Student: The target is a pyridoxamine 5'-phosphate oxidase family protein from a Gammaproteobacteria bacterium: MNRSRNRRIRMTRDQLLSSPRLGILITQRSSGVMAGVPMGVPVWFQWDGGVLSCFASKTSAKIKRLQSDPRASLLVTNVVGEPEGWVAFDGRFEIHDEGGIQLAEQLSPLYWNLDDPAKRAELEGWKQVPHAFVRLTMRPERIREGR

The starting binder is an antibody Fv with heavy and light chains: VH: DVQLQESGPSLVKPSQTLSLTCSVTGDSIPRFPWSWIRKFPGNRLEYMGYVFYEELNNYNPSLKSRISITRDTSKNQYYLDLNSVTTEDTATYYCANTYNGYWGQGTLVTVSA VL: DIVLTQSPATLSVTPGNSVSLSCRASQSVLNYLHWYQQKSHESPRLLIKANSERLSGIPSRFSGSGSGTDFTLSINSVETEDFGMYFCQQPLKTPFTFGGGTKLEIK

Predicted starting complex, target first:
Amino acid sequence: MNRSRNRRIRMTRDQLLSSPRLGILITQRSSGVMAGVPMGVPVWFQWDGGVLSCFASKTSAKIKRLQSDPRASLLVTNVVGEPEGWVAFDGRFEIHDEGGIQLAEQLSPLYWNLDDPAKRAELEGWKQVPHAFVRLTMRPERIREGR
Amino acid sequence: DVQLQESGPSLVKPSQTLSLTCSVTGDSIPRFPWSWIRKFPGNRLEYMGYVFYEELNNYNPSLKSRISITRDTSKNQYYLDLNSVTTEDTATYYCANTYNGYWGQGTLVTVSA
Amino acid sequence: DIVLTQSPATLSVTPGNSVSLSCRASQSVLNYLHWYQQKSHESPRLLIKANSERLSGIPSRFSGSGSGTDFTLSINSVETEDFGMYFCQQPLKTPFTFGGGTKLEIK
């Protein structure tokens, strides 16, 4: 009765993260008209060995925001129709000049169908400019999970 | 398959702008970084820069105040503008994708009065 | 800038003998090193990318080895068509840079 419904309406952190998901990277805006209003953007991520990792182009707005304020949260949630669950990782991202393209190559088959020629060509283009990518890492200061 | 060909003047006067065009032809031209490289007398090669995505374009810092690399995707053409040339800019200029080994045949540009 | 130092500047060899060309980087380029051949009046020809990946159509007598800062192009049993200039190039950090070249010539 109610117990079988409860079992189906919840997802543990391990269940939620057992498949690739978009994370919503939430960063601070320190200047401009919207200063003080958080900015959320979707990212690919890896959670492994207590480290949250992302990659981005070195010149992207999210990198500029993190250079100004390294504090961030990454939110991961179920999609509509799945058992409910979410996790948020709060902390500070470090920006590394190395490892970005390697993470992009590692994550791309998880987030894209690389049999699609357009996706394959996009990845092959990224691999030609490895210096353009940075690796972001966080050891969370707080992990929040909701129901 | 992809082919590249440079075109432009072979003689430019000092202080003028050197302008070259790279024409890219082929069945399916990939969105790759397209670059300009020059070879000086004495076999020294210099990577001048590339155009890719607008936010990812890159120029050699030694040329940054003088160089512009642009594109016209409707024509599959890539352009080099090098301002304020001197005789030290005399070189053979190539358009290329160096990662995959696509090179034009090169064009010799002489800078002299 | 990452400086690539090639040695020797000139290498004289009798066809049939084997040679090794050196490229040393001023800082690590990981495995990001390309080898080019350029003959007189021709465009550069990519032989090896990413340290050891030989391009399609390149004879198996060409091979690349090394990592980090020290790289070697080996040519087993040099043939007459192999004479010319050889350049290494790093595509890891901007500005991308080329080595000064090694001239391979007939002894």

Where do they meet?

Tutor: Mainly along a target helix and the adjoining residues, from Glu122 to His131. Heavy Phe32, Pro33, Phe52 and Tyr99 gather around target Glu124 to Val129, and heavy Asn97 and Asn100 hydrogen-bond to target Gln128. The light chain covers target Pro130 and His131, and heavy Tyr50 hydrogen-bonds to that histidine.

These structures and all the outcomes are computed, not measured, so real binding may differ. Numbering is sequential along each chain rather than by an antibody scheme.

Student: Light Phe96 rests against target His131. What happens to binding with light Phe96His?

Tutor: It probably deteriorates, so the starting design remains the incumbent, the best so far. The new histidine still lies against His131. Its smaller, more polar ring may simply be a poorer packing partner than phenylalanine.

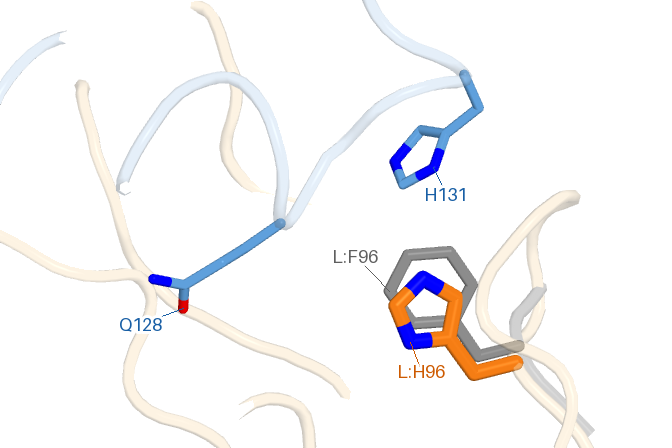
Light Phe96His beside target Gln128 and His131, with the old side chain gray, the new one orange and target residues blue. In every panel, a dashed line is a polar contact in that particular model; the text follows the consensus of the predictions, so the two can differ.

Student: Heavy Asn100 hydrogen-bonds to target Gln128, and light Leu92 lies against target Pro130. Would a variant with heavy Asn100Tyr and light Leu92Val bind better or worse?

Tutor: Worse than the incumbent, by prediction. The tyrosine meets Gln128 without the hydrogen bond, and the valine leaves Pro130 and only grazes target His131. Either loss could outweigh the packing that heavy Tyr53 gains against target Glu122.

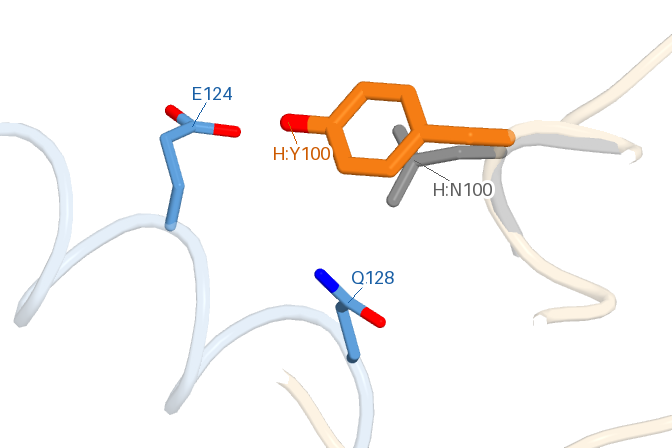
Heavy Asn100Tyr with target Glu124 and Gln128.

Student: Heavy Tyr99 leans on target Lys127 and Gln128, and light Tyr32 on target Pro130. Imagine heavy Tyr99Arg with light Tyr32Phe. How would affinity compare?

Tutor: Predicted affinity is far lower. The binder cannot be placed reliably, so there are no new contacts to interpret. An arginine near Lys127 might be repelled, but the light edit also removes a hydroxyl, and their effects cannot be separated.

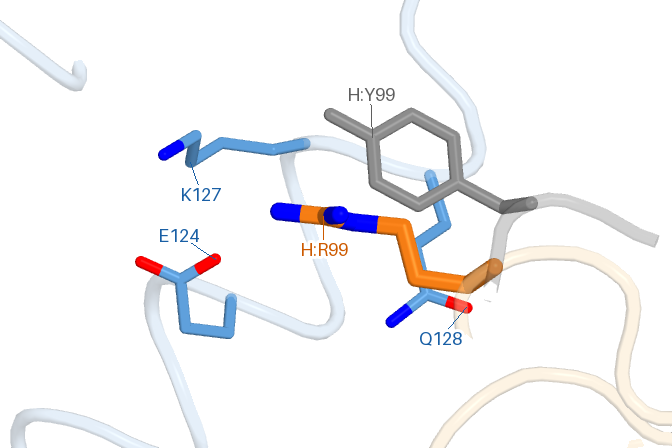
Heavy Tyr99Arg, laid onto the incumbent's pose, with target Glu124, Lys127 and Gln128.

Student: Heavy Phe32 covers target Glu124, Gly125 and Gln128, while heavy Pro33 meets target Gln128 and Val129. In which direction do heavy Phe32Lys and Pro33Val push binding?

Tutor: Steeply downward in the prediction, again with no dependable bound arrangement. Glycine leaves an opening on a helix that a flat ring can cover, and proline restrains a loop. Losing either feature might explain it.

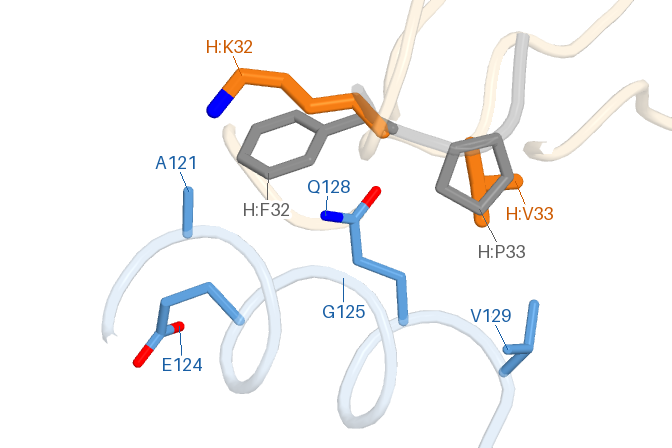
Heavy Phe32Lys and Pro33Val with target Glu124, Gly125, Gln128 and Val129.

Student: Light Tyr32 and Leu92 both touch target Pro130. Do light Tyr32Ala and Leu92Ala strengthen the hold?

Tutor: No, predicted binding gets weaker. Light Ala32 has no lasting contact, and light Ala92 just brushes target His131. The methyl groups seem too short to cover the nonpolar ring of Pro130.

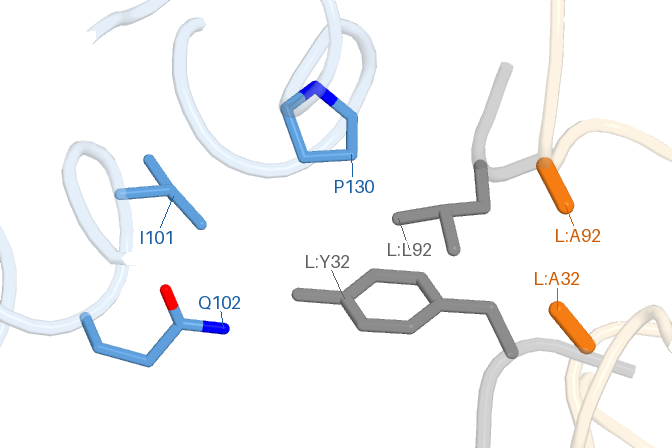
Light Tyr32Ala and Leu92Ala with target Ile101, Gln102 and Pro130.

Student: Heavy Leu56 only skims target Ser57, Thr59 and Ala132. What happens with heavy Leu56Pro?

Tutor: Binding probably deteriorates sharply, and no trustworthy pose emerges. Those faint contacts hardly explain so large a drop. Proline restricts the backbone and removes its amide hydrogen, so it may distort the second heavy-chain binding loop.

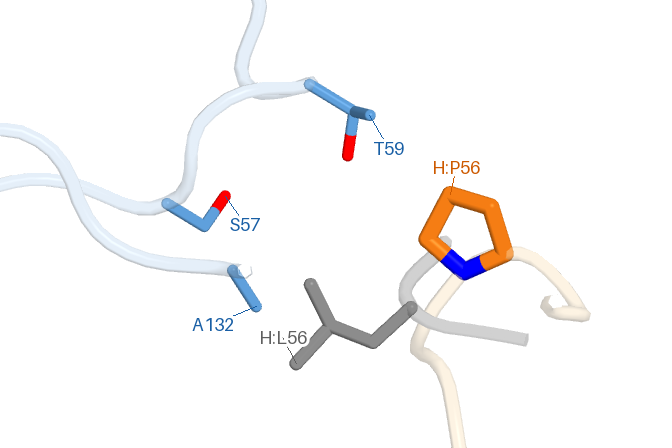
Heavy Leu56Pro, laid onto the incumbent's pose, with target Ser57, Thr59 and Ala132.

Student: Would light Tyr32Ile alone, replacing the ring against target Pro130, bind better or worse?

Tutor: It is expected to bind worse. Isoleucine finds no stable contact, and light Leu92 also loses its packing against Pro130. Heavy Phe52 and Tyr53 gain packing against target Trp126 and Glu122 respectively, apparently without compensating. This suggests that light position 32 needs reach and shape beyond mere hydrophobicity.

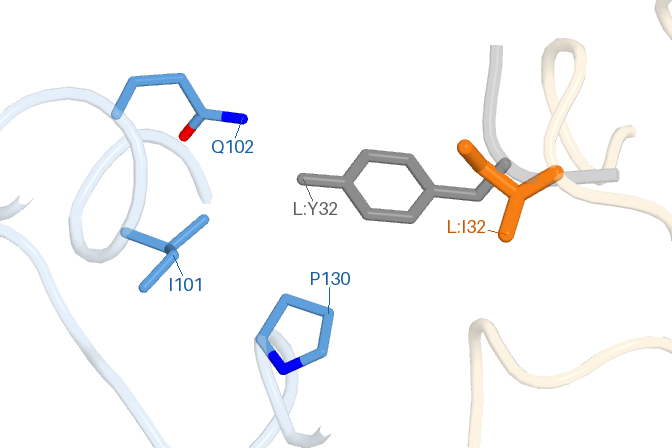
Light Tyr32Ile with target Ile101, Gln102 and Pro130.

Student: Heavy Arg31 grazes target Gly125, and heavy Leu56 has those faint contacts around target Thr59. How would affinity compare with heavy Arg31His and Leu56Lys?

Tutor: Predicted affinity is roughly unchanged, so the incumbent stays. The histidine settles against target Ala121 and Glu122, the lysine makes no persistent contact, and heavy Phe52 picks up target Trp126. The added contacts may be worth little, or the edits may offset each other.

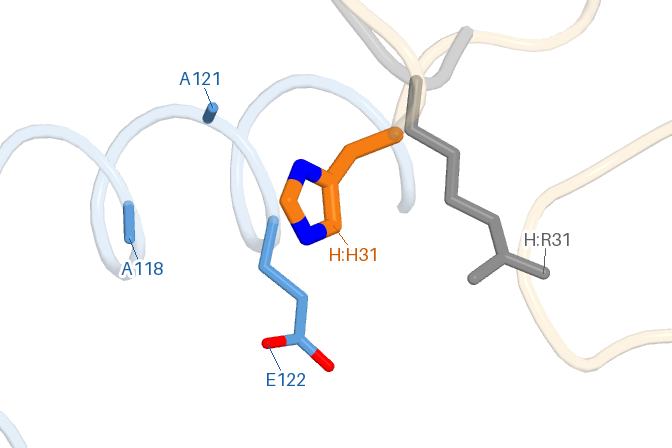
Heavy Arg31His with target Ala118, Ala121 and Glu122.

Student: Light Pro91 scarcely reaches target Gln128 and Pro130. In which direction does light Pro91Tyr push binding?

Tutor: Upward, by prediction, and this variant becomes the incumbent. The tyrosine packs against Pro130, and light Tyr32 gains a hydrogen bond to target Gln102, although light Leu92 loses its packing there on the proline. Aromatic faces pair well with proline rings, which plausibly explains the gain from this single edit.

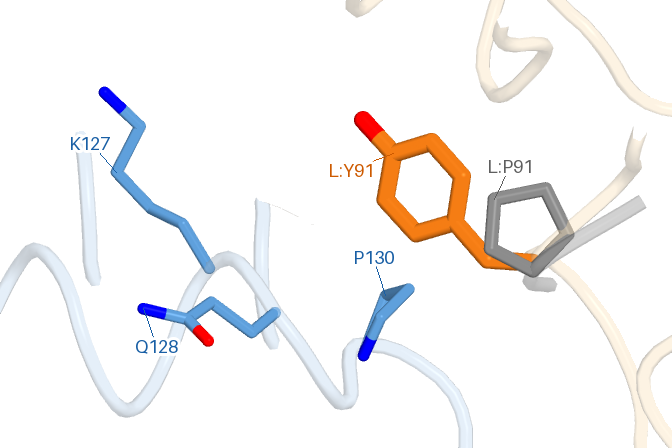
Light Pro91Tyr with target Lys127, Gln128 and Pro130.

Student: In this incumbent, heavy Arg31 has no consistent contact and heavy Glu55 just brushes target Thr59. Do heavy Arg31Asn and Glu55Asp strengthen the hold?

Tutor: No, modelled binding stays about where it was, and the pair is not kept. The asparagine remains unengaged, and the aspartate brushes Thr59 with the same charge as before. Both changes seem too peripheral to matter much.

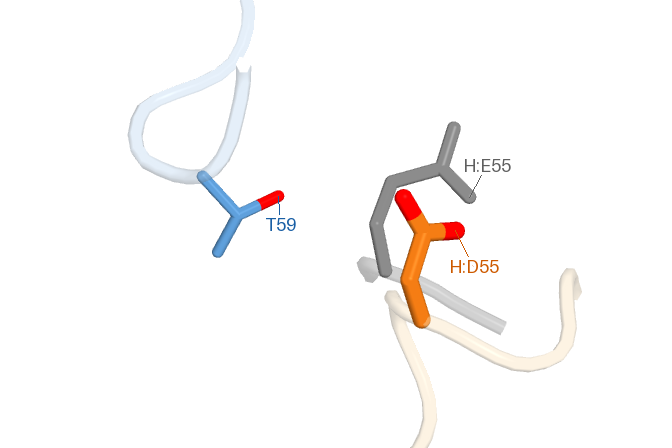
Heavy Glu55Asp with target Thr59.

Student: Light Leu92 now only grazes target Pro130 and His131, while light Thr94 rests on that histidine. What happens with light Leu92Lys and Thr94Ser?

Tutor: Binding probably improves, and both edits join the incumbent. The lysine forms a salt bridge with target Glu98, while the serine keeps the His131 contact. Trading an underused leucine for a charge pair is the likely reason, though neither edit is tested alone.

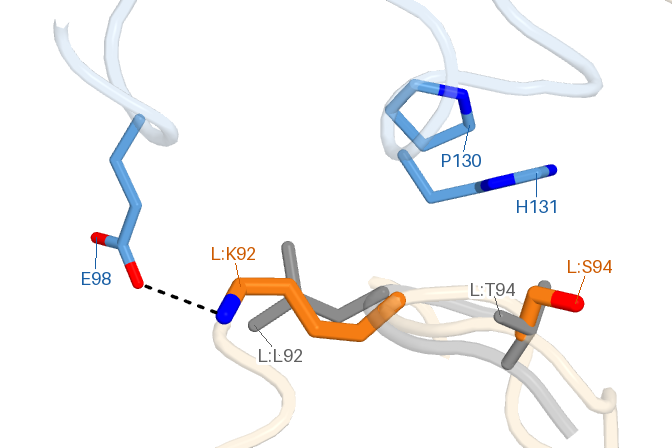
Light Leu92Lys and Thr94Ser with target Glu98, Pro130 and His131.

Student: Light Lys93 skims target His131, and light Phe96 sits against it. Would light Lys93Phe with Phe96Gln bind better or worse?

Tutor: Worse than the incumbent, according to the prediction. Light Phe93 still only skims His131, light Gln96 packs against it, and light Tyr91 gains a backbone hydrogen bond to it. The contacts do not explain the decline, though a polar replacement at light 96 may again fit less well.

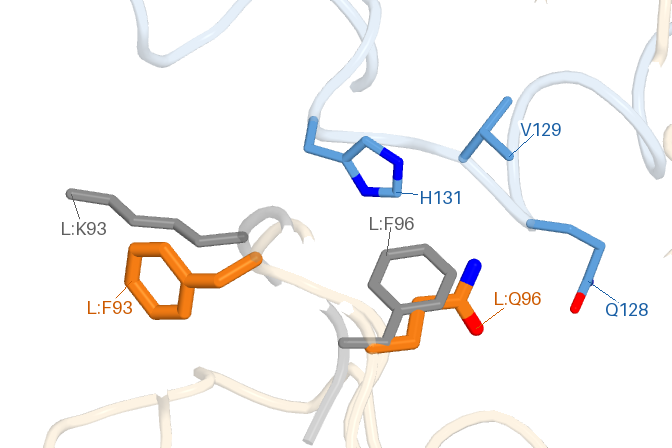
Light Lys93Phe and Phe96Gln with target Gln128, Val129 and His131.

Student: Heavy Arg31 still lacks a steady partner, and heavy Phe52 covers target Gly125 and Val129. Imagine heavy Arg31Asn with Phe52Tyr. How would affinity compare?

Tutor: Predicted affinity is higher, and both edits are carried into a new incumbent. The tyrosine preserves the ring's packing and adds a hydrogen bond to the backbone of target Trp126. The asparagine makes no regular contact and appeared earlier in a neutral pair, so the new hydroxyl is the likelier contributor, though no variant isolates it.

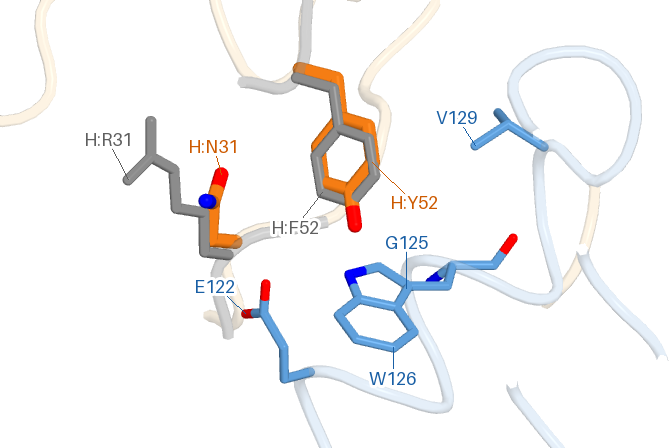
Heavy Arg31Asn and Phe52Tyr with target Glu122, Gly125, Trp126 and Val129.

Student: Light Tyr91 lies on target Pro130, and light Phe96 on target His131. Which way do light Tyr91Leu and Phe96Trp push binding?

Tutor: Far downward, as computed. The leucine only brushes Pro130 and His131, while the tryptophan meets target Val129 and His131 and hydrogen-bonds to the latter. Losing the ring over Pro130 may be costly, or the bulkier tryptophan may fit awkwardly despite its contacts.

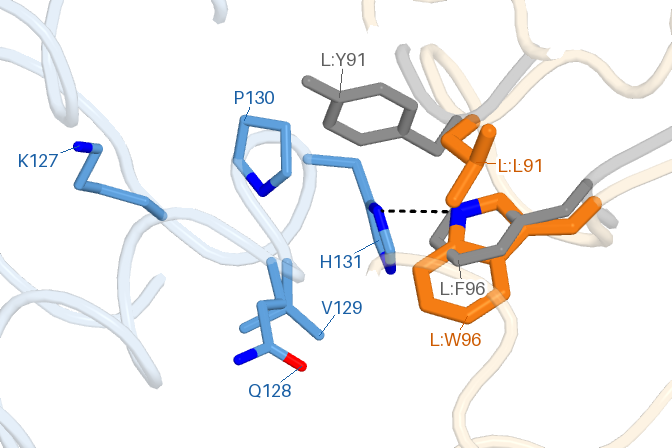
Light Tyr91Leu and Phe96Trp with target Val129, Pro130 and His131.

Student: Heavy Tyr50 touches target Val129 and His131, hydrogen-bonding to the histidine that light Phe96 also meets. Do heavy Tyr50Val and light Phe96Met strengthen the hold?

Tutor: No, expected binding gets much weaker. The methionine keeps contact with His131, but the valine hardly reaches Val129. Heavy Tyr52 and Tyr53 lose their hydrogen bonds to the target, and heavy Phe32 loses target Glu124. In exchange, heavy Leu56 packs against target Ser57 and Phe133, and heavy Asn100 regains a hydrogen bond to target Gln128. Removing both rings around His131 seems to unsettle the wider interface.

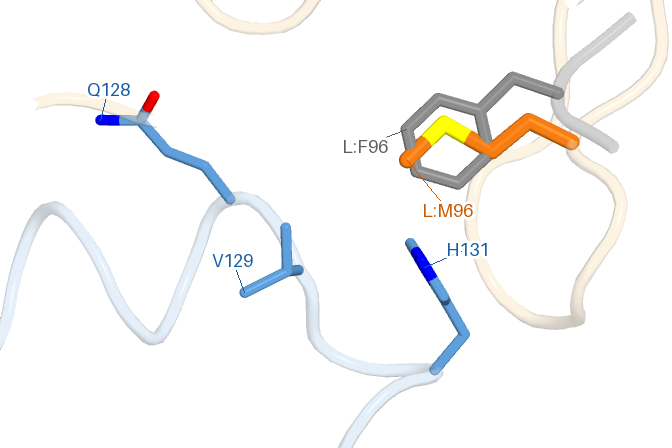
Light Phe96Met with target Gln128, Val129 and His131.

Student: Heavy Phe32 spans target Glu124, Gly125 and Gln128. Heavy Tyr52 covers target Gly125 and Val129 and bonds to the Trp126 backbone. What happens with heavy Phe32Leu and Tyr52His?

Tutor: Binding probably deteriorates greatly. The leucine merely grazes Gln128, and the histidine keeps only Gly125. Heavy Tyr99 loses target Lys127, although heavy Asn58 gains target His131. The smaller side chains presumably cover the helix poorly, but their shares of the loss are unknown.

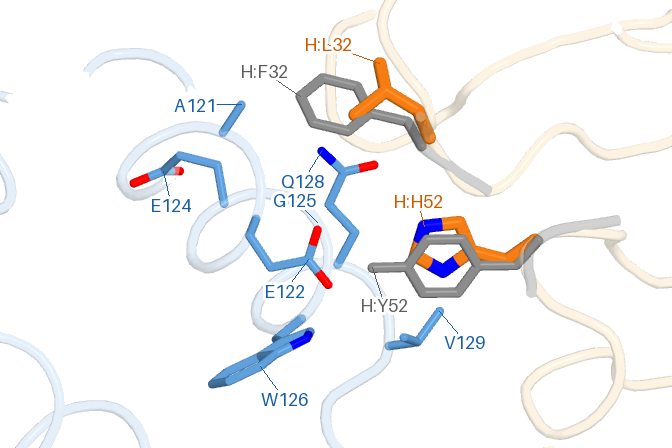
Heavy Phe32Leu and Tyr52His with target Glu124, Gly125, Trp126, Gln128 and Val129.

Student: Would heavy Tyr52Asn alone, replacing that same ring at target Gly125, Trp126 and Val129, bind better or worse?

Tutor: Far worse in the prediction. The asparagine holds no lasting contact, and heavy Glu55 loses a backbone hydrogen bond to target Thr59. A polar group seems of little use here without a ring to cover the helix and carry it within reach.

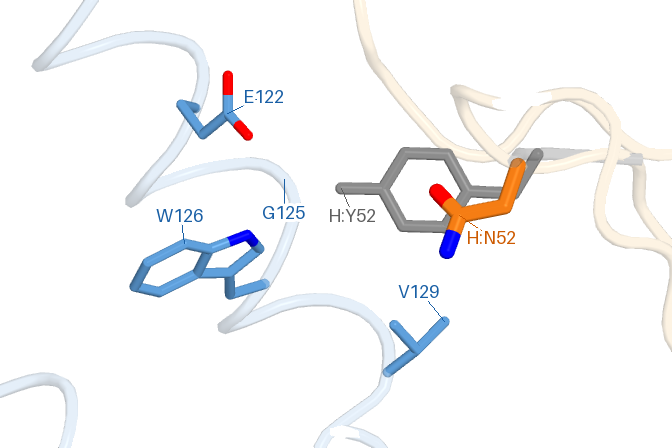
Heavy Tyr52Asn with target Glu122, Gly125, Trp126 and Val129.

Student: Which design comes out best overall?

Tutor: The one carrying heavy Arg31Asn and Phe52Tyr with light Pro91Tyr, Leu92Lys and Thr94Ser. It is predicted to bind far better than the start, with a confidently modelled interface. Its sequence is: VH: DVQLQESGPSLVKPSQTLSLTCSVTGDSIPNFPWSWIRKFPGNRLEYMGYVYYEELNNYNPSLKSRISITRDTSKNQYYLDLNSVTTEDTATYYCANTYNGYWGQGTLVTVSA VL: DIVLTQSPATLSVTPGNSVSLSCRASQSVLNYLHWYQQKSHESPRLLIKANSERLSGIPSRFSGSGSGTDFTLSINSVETEDFGMYFCQQYKKSPFTFGGGTKLEIK

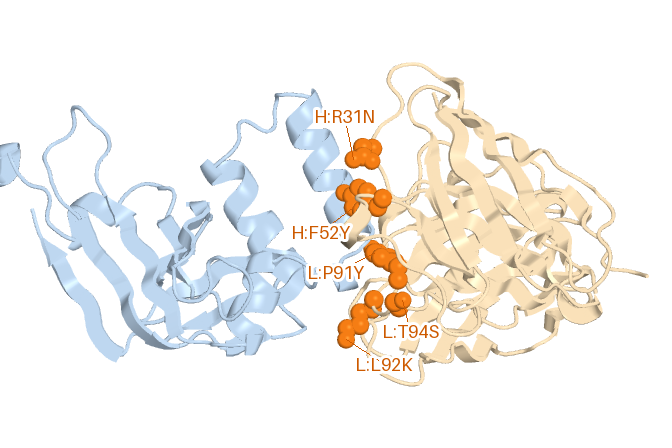
The whole final complex, with the target pale blue, the binder pale orange and side chains that differ from the start as orange spheres.

Student: So what does this target want from a binder?

Tutor: The predictions favor aromatic cover from target Glu124 to His131. Heavy Phe32 and Tyr52 lie over target Gly125, heavy Tyr99 meets target Lys127 and Gln128, light Tyr32 and Tyr91 share target Pro130, and heavy Tyr50 and light Phe96 meet target His131. Heavy Pro33 fills in beside target Gln128 and Val129. Single edits support the rings at heavy 52 and light 32, 91 and 96, while the evidence for the others comes from pairs.

They also favor polar groups that complement this packing. Heavy Tyr50, Tyr52, Tyr53 and Asn97 hydrogen-bond to target His131, the Trp126 backbone, Glu122 and Gln128 respectively. Light Tyr32 reaches target Gln102, and a positive side chain at light 92 pairs with target Glu98.

Heavy 31 appears tolerant of change. The predictions argue against proline at heavy 56, against smaller or aliphatic replacements for the central rings, and against giving up one of those rings for extra contacts nearby.